The target is a nitroreductase family protein from Lachnospiraceae; the sequence shown may be one domain of it.

Target sequence: MDIFDTIIKRGSIRRFCPEQIKTDELNKILEAGEMAPIASKNYDSMMITVIQDTTLLRKIGKTVGIYLGKSFIDPLYKAPACVIISGKEYQPFQLGEGNKIPQLNLEYINAGCIIENMTLVATDMGIGSVCITGALYAFTLDNNLLEQLNLPDNFRPLAGMVLGYPQKPLPNRRKRKWKIPVQYH

Starting binder, a 66-residue minibinder: GLDALREQMLSQMDDIVARVKARFGIGDEEDQTNALYQAAFDYLFGPVDEDEEDSEALMLVQKVMQ

A model of the two together, with the target as the first chain:
């Protein structure tokens, strides 16, 4: 599939088969994430964590629903694999106390580049995926879950995605009309 | 705090679910209501696509939220 066809076909999948994706498929998806541009080439400021342990996945999925008093909510959609992108806060400037200059938050840009690369390769392979952010509240709500990620000091979860074989073949999608305004100067 | 966050999340989700039920004449059946709450969560707390073919509830939420 050419790159633009893959971009059009990409969509969020929230219904997965319980079977784990093959190791070679997962490795190719991770390779795509590894090829992302990273601010200042500080690769050690980022970490990709793959979770395939069903017990841990269920704990993460339940934590947010229980907190909301709605135990049926599952922000991981029972997917067999979850990928968490974590990193250090990127501070391009050493500013004093009381400084009100906005931070660039480049670690979130890094995470977005990593996730979208992985999403496109997964789509090209017929593997379902969806970007997750709400599930990350589990690591704020339950410090034991955060500790199980075994992140380096000063790292925190930034964004993630879940992966799995879709219950139905990936849909044929059509190019949508442009909705993000484009402006020229 | 966490209690304020919980209240804001639930308040927004409750509003979305109520608006969908009113607009499309949906009653209070438990499985249907749960699907709408899951869809409200998906809409508020993650990226969504214009075409959500796998989730009728999320398509309805998107129509209400425009």
């Amino acid at each position: 599939m050419d790159i633009f066809d893959t971009i059009i076909k990409r969509g969020s999948i929230r219904r997965f088969c319980p079977e784990q994706i093959k190791t070679d498929e997962l490795n190719k998806i991770l390779e795509a994430g590894e090829m992302a541009p990273i601010a200042s080439k500080n690769y050690d400021s980022m970490m990709i964590t793959v979770i395939q342990d069903t017990t841990l996945l269920r704990k993460i999925g339940k934590t947010v629903g229980i907190y909301l008093g709605k135990s049926f909510i599952d922000p991981l959609y029972k997917a067999p694999a979850c990928v968490i992108i974590s990193g250090k806060e990127y501070q391009p400037f050493q500013l004093g106390e009381g400084n009100k200059i906005p931070q660039l938050n480049l670690e979130y840009i890094n995470a977005g580049c990593i996730i979208e690369n992985m999403t496109l390769v997964a789509t090209d392979m017929g593997i379902g995926s969806v970007c997750i952010t709400g599930a990350l509240y589990a690591f704020t709500l339950d410090n034991n879950l955060l500790e199980q990620l075994n992140l380096p000091d000063n790292f925190r979860p930034l964004a993630g995605m879940v992966l799995g074989y879709p219950q139905k073949p990936l849909p044929n999608r059509r190019k949508r009309k442009w909705k993000i305004p484009v402006q020229y100067h | 705090g966490l209690d304020a966050l919980r209240e804001q999340m639930l308040s927004q989700m409750d509003d979305i679910v109520a608006r969908v039920k009113a607009r499309f004449g949906i009653g209070d059946e438990e499985d249907q209501t749960n699907a709408l709450y899951q869809a409200a969560f998906d809409y508020l707390f993650g990226p969504v696509d214009e075409d959500e073919e796998d989730s009728e509830a999320l398509m309805l939420v998107q129509k209400v939220m425009q």

Every structure and every change in binding described here is a computer model's prediction, not an observation.

## Design 1: E29D

The first substitution, E29D, performed about level with the starting design in silico, so the start remained the current lead. Glu29 sits in the binder's loop between its two helices and had no steady contact with the target. Asp29, one carbon shorter with the same negative charge, had none either. A conservative change at a residue facing away from the target would be expected to matter little.

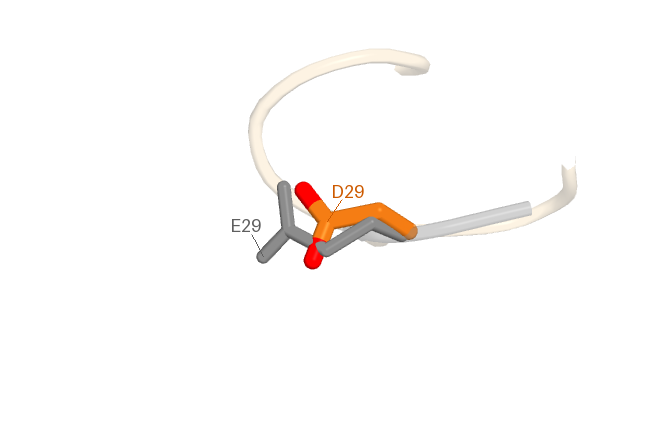
Close-up of E29D, with the old side chain in gray and the new one in orange; no target residue is near enough to be drawn. In every panel, a dashed line is a polar contact in that particular model; only those that persist from model to model count as bonds in the text.

## Design 2: V48W

V48W underperformed the current lead in silico and was dropped. Val48 lies in the loop after the binder's second helix, where it only grazed the target's Arg14. Trp48 made no steady contact at all. Around it, Asp42 lost its salt bridge with Arg14, Gln38 its packing on Ile73, and Asp51 a backbone hydrogen bond to Arg173. Asp54 did pick up a salt bridge with Arg14, and Phe45 packed on Tyr137. Perhaps the bulky indole displaced its neighbors without finding a surface of its own.

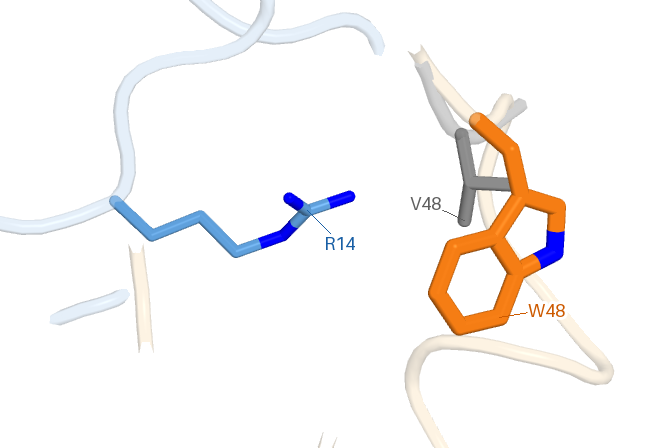
Close-up of V48W, with the target's Arg14 drawn.

## Design 3: L2Y

With L2Y the prediction was roughly unchanged, and the lead stayed as it was. Leu2, at the start of the binder's first helix, packed on the target's Leu141 and gave a backbone hydrogen bond to Tyr67. Tyr2 lost that hydrogen bond but packed on both Thr140 and Leu141, while the binder's Arg6 added packing on Leu68. The wider aromatic contact may have offset the missing hydrogen bond.

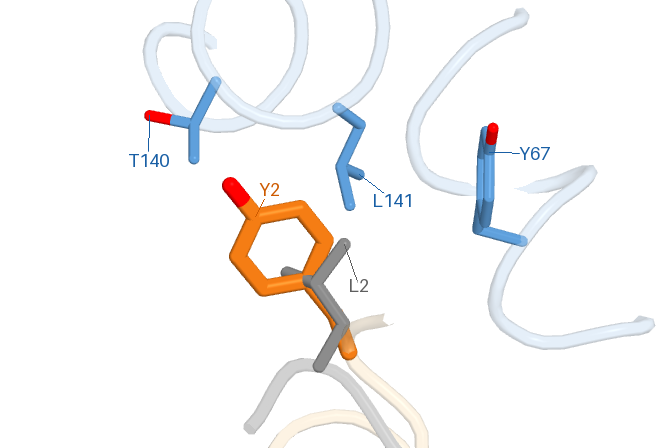
Close-up of L2Y, with the target's Tyr67, Thr140 and Leu141 drawn.

## Design 4: N34D

N34D matched the current lead in silico, which therefore stood. Asn34 is on the binder's second helix and packs against the target's Phe72. Asp34, nearly identical in size, kept that packing. The added negative charge found no charged partner, which may be why it brought no predicted gain.

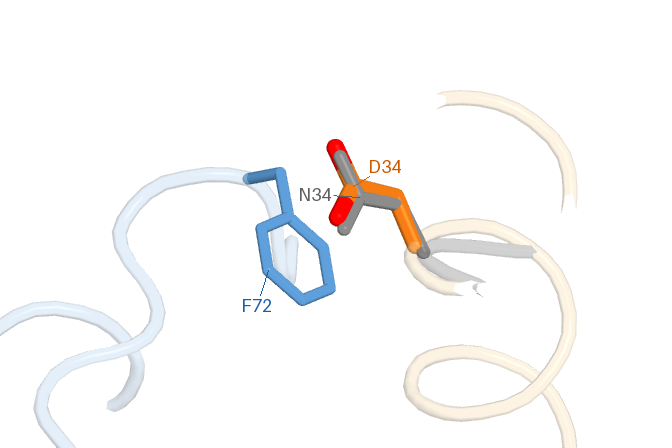
Close-up of N34D, with the target's Phe72 drawn.

## Design 5: P47D

P47D came out even with the current lead and was not carried forward. Pro47, in the loop after helix 2, packed on the target's Cys131 and made a backbone hydrogen bond to Arg14. Asp47 gave up the packing but kept that hydrogen bond, adding a salt bridge with Arg10 and hydrogen bonds to Ser12. Nearby, Asp49 lost a hydrogen bond to Ser12 and gained a salt bridge with Arg173; Phe45 exchanged its backbone hydrogen bond with Gly134 for packing, and Met13 lost its packing on Leu68. The new polar contacts were probably balanced by these losses.

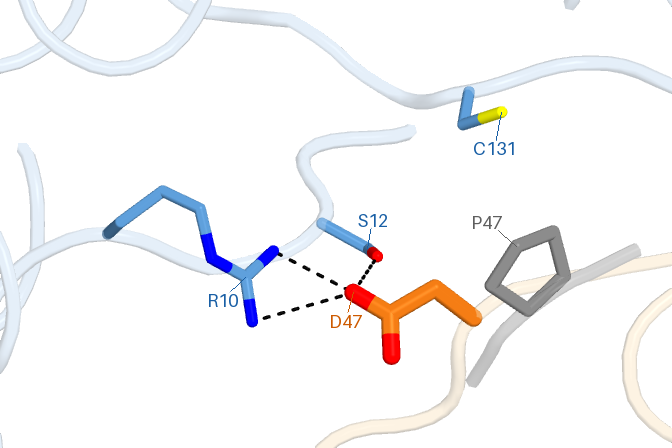
Close-up of P47D, with the target's Arg10, Ser12 and Cys131 drawn.

## Design 6: E53P

E53P outperformed the current lead in silico and became the new lead. Glu53, farther along the same loop, had only a marginal contact with the target's Pro171. Pro53 touched Pro171 and Arg173 just as lightly. Next door, Asp54 gained packing on Arg14, while Pro47 lost its backbone hydrogen bond to the same arginine. These contacts do not account for the improvement; proline's restricted backbone may steady the loop, but that is only an inference.

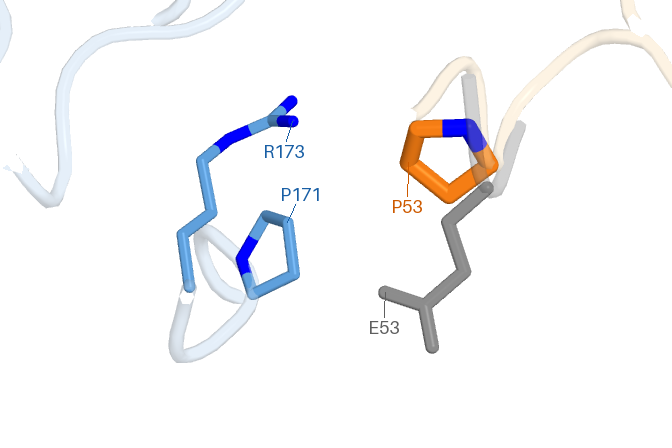
Close-up of E53P, with the target's Pro171 and Arg173 drawn.

## Design 7: D54V

Built on the Pro53 lead, D54V underperformed it and was set aside. In that lead, Asp54 packed on the target's Arg14 and Arg15, and its side chain hydrogen-bonded to the backbone of both; its own backbone also hydrogen-bonded to Arg15. Val54 kept no steady contact. Arg6 lost its backbone hydrogen bond to Tyr67 and Gln38 its packing on Ile73, though Pro47 regained a hydrogen bond to Arg14. Valine's side chain cannot hydrogen-bond or carry charge, a likely handicap beside two arginines.

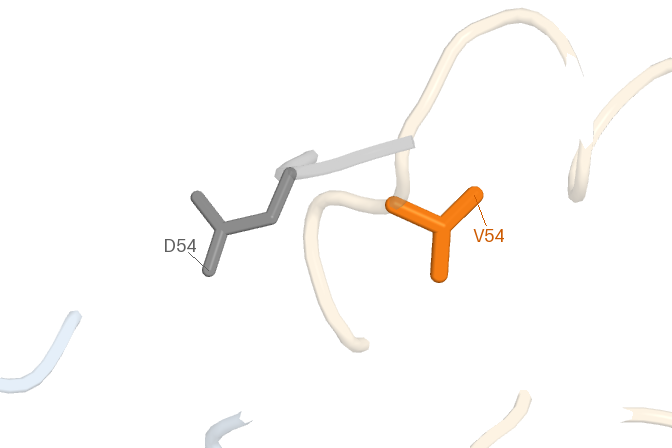
Close-up of D54V, with the old binder laid onto the new pose; no target residue is near enough to be drawn.

## Design 8: P47G

P47G was predicted to be worse than the current lead, which was kept. Pro47 had been packing on the target's Cys131, and Gly47, with no side chain to offer, left only a faint contact there. Asp42 also lost its packing on Arg14 and its salt bridge with it, and Met13 came away from Leu68. The missing side chain probably explains the weakened contact at Cys131; the more distant losses are harder to attribute.

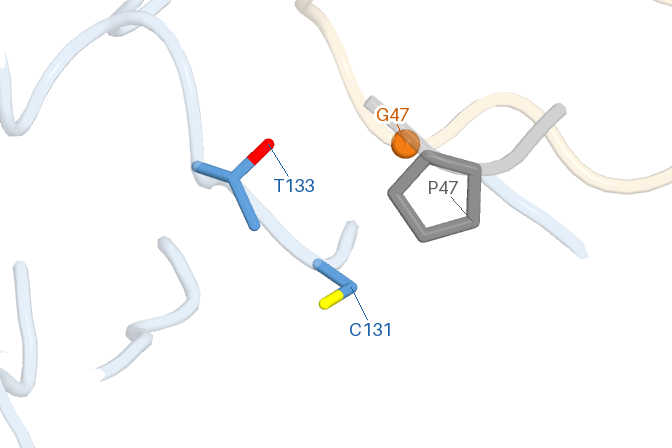
Close-up of P47G, with the target's Cys131 and Thr133 drawn.

## Design 9: E52D

E52D left the prediction about where it was, and the lead did not change. Glu52, in the loop after helix 2, formed a salt bridge with the target's Arg14, and the shorter Asp52 formed one too. Pro53 packed more firmly on Pro171. Since the charge pairing survived, a near-equal result is what one might expect.

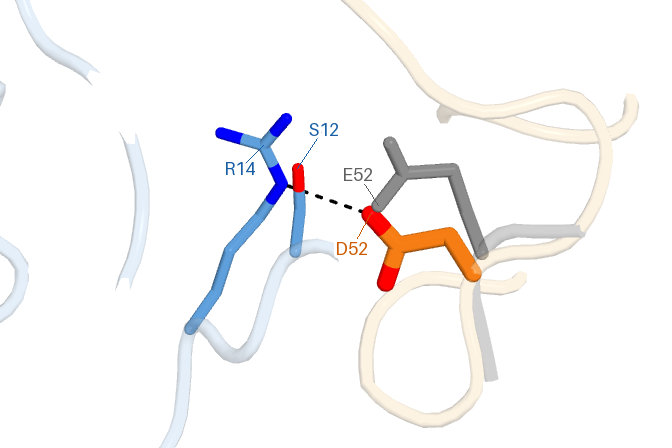
Close-up of E52D, with the target's Ser12 and Arg14 drawn.

## Design 10: V48N

V48N fell short of the current lead in silico and was not kept. Val48 again had only a slight contact with the target's Arg14, and Asn48 had no steady one. The larger change was at Asp54, whose side chain lost its hydrogen bonds to the backbone of Arg14 and Arg15 and its packing on Arg14. Pro53 gained packing on Pro171. As with tryptophan here, the damage showed mainly at neighboring residues, so this position may matter more for the loop's shape than for direct contact.

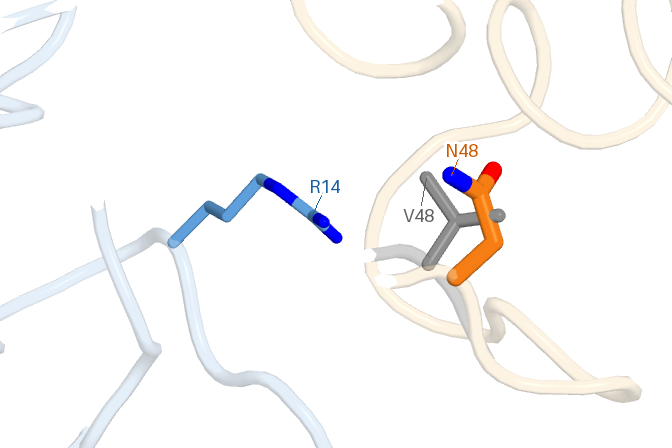
Close-up of V48N, with the target's Arg14 drawn.

## Design 11: G46N

G46N outperformed the Pro53 lead in silico and replaced it. Gly46, at the start of the loop that follows helix 2, had little more than a passing contact with the target's Thr133. The side chain of Asn46 hydrogen-bonded to the backbone of Thr133 and Gly134, and the adjacent Phe45 gained packing on Tyr137. Asp42 lost its packing on Arg14, and Asp49 its packing on Gly11. The likeliest reason for the gain is that a polar side chain now met backbone groups that glycine could not reach.

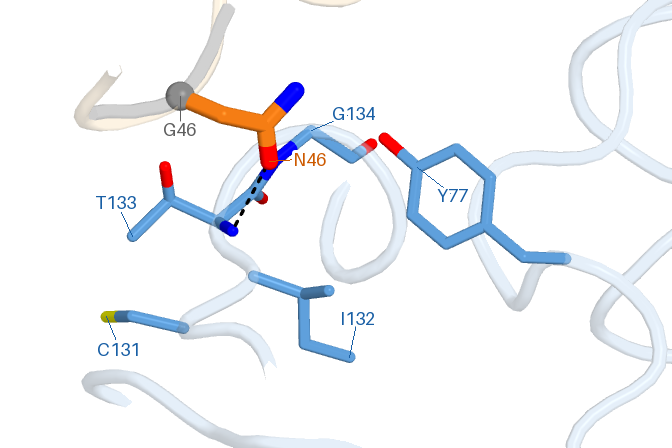
Close-up of G46N, with the target's Tyr77, Cys131, Ile132, Thr133 and Gly134 drawn.

## Design 12: P47Y

P47Y, tried on the Asn46 lead, underperformed it. Tyr47 still packed on the target's Cys131, as Pro47 had, and added a backbone hydrogen bond to Arg14. Asn46 even gained hydrogen bonds to Tyr77 and to the backbone of Pro75, plus packing on Ile132. The one listed loss was Phe45's packing on Tyr137. On balance the contacts do not explain the poorer prediction, though tyrosine's bulk may strain this tight stretch.

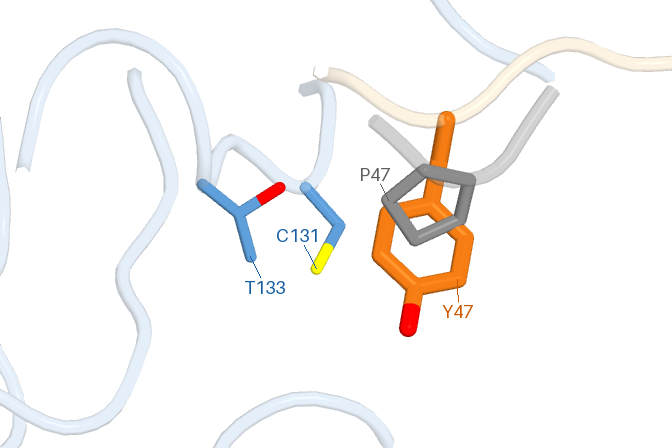
Close-up of P47Y, with the target's Cys131 and Thr133 drawn.

## Design 13: E52Q

E52Q was a near tie with the current lead, which remained in place. Glu52's salt bridge with the target's Arg14 became a hydrogen bond from Gln52 to the same residue, and Asp49 regained packing on Gly11. Glutamine is close to glutamate in size but uncharged, so a polar contact with Arg14 seems to be enough here.

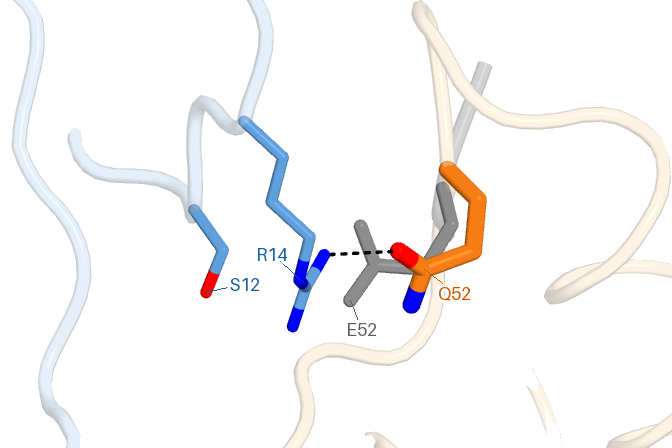
Close-up of E52Q, with the target's Ser12 and Arg14 drawn.

## Design 14: P53D

P53D also performed on a par with the current lead, so Pro53 stayed. Proline had made only light contact with the target's Pro171 and Arg173. Asp53 packed on Pro171 and formed a salt bridge with Arg173. That opposite-charge pairing may have compensated for whatever proline contributed.

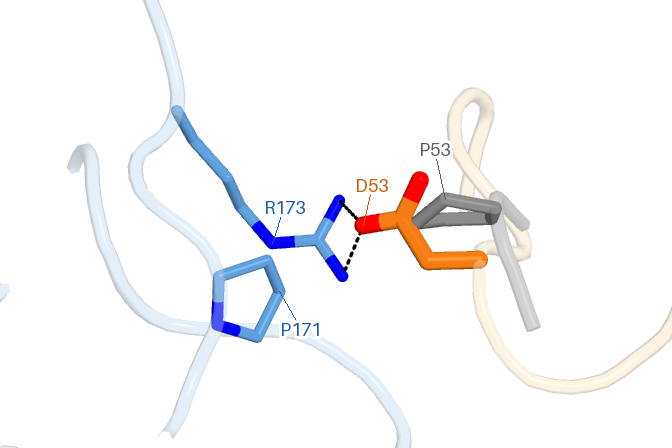
Close-up of P53D, with the target's Pro171 and Arg173 drawn.

## Design 15: L10F

L10F underperformed the current lead in silico and was rejected. Leu10, on the binder's first helix, packed on the target's Leu68 and Lys70. Phe10 kept Lys70 but lost Leu68, and Arg6 came off Leu68 as well. The larger, flat ring probably fits less well than leucine against this hydrophobic residue.

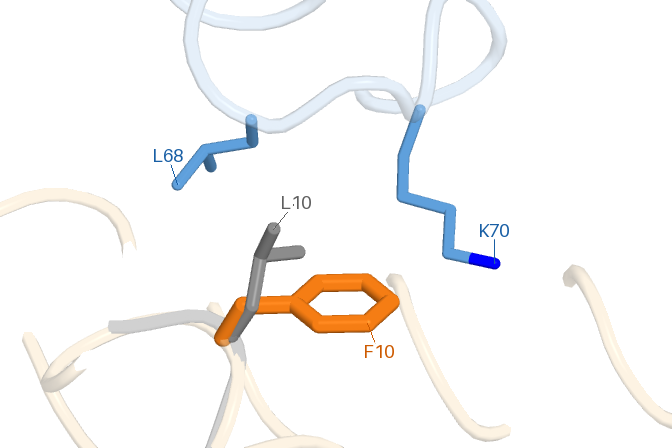
Close-up of L10F, with the target's Leu68 and Lys70 drawn.

## The final design and what the target favors

The best design overall is the starting binder with E53P and G46N, and it is predicted to be far better than the start.

Final design: GLDALREQMLSQMDDIVARVKARFGIGDEEDQTNALYQAAFDYLFNPVDEDEPDSEALMLVQKVMQ

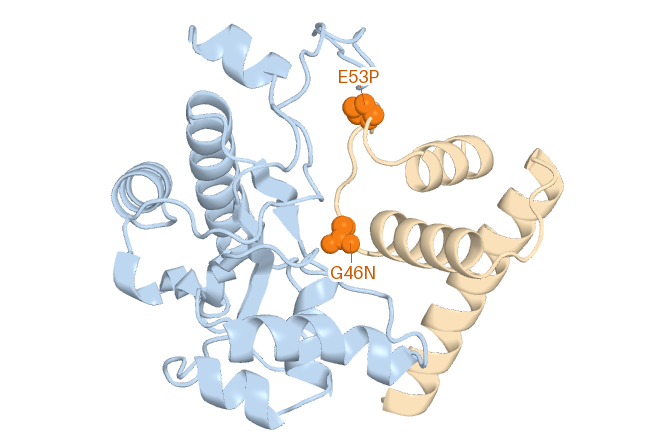
The whole final complex, with the target in pale blue, the binder in pale orange and the side chains that differ from the start as orange spheres.

The predictions favor a two-helix binder with a hydrophobic face and an acidic, polar loop. On helix 1, Leu5, Met9, Leu10 and Met13 cover the target's Leu68 and Tyr137; position 10 favors leucine over phenylalanine. On helix 2, Tyr37, Phe41 and Phe45 supply aromatic packing, while Asp42 pairs with Arg14. Apart from Leu10, these residues were never varied, so their importance is inferred from contacts alone.

In the loop, position 46 favors asparagine, which can reach the backbone of Thr133 and Gly134. Position 47 favors proline over glycine or tyrosine; aspartate matched it, but only in the starting design. Position 52 needs a polar partner for Arg14, charged or not. Position 53 did better with proline than with glutamate, and aspartate later equaled proline, so acidity itself is not the problem. Aspartate was preferred to valine at position 54, although it holds no steady contact in the final model.

What to avoid is replacing Val48 with either a bulky aromatic or a polar amide, and stripping acidic or polar groups from the loop facing the target's arginines. Positions 2, 29 and 34 tolerated the single changes tried there.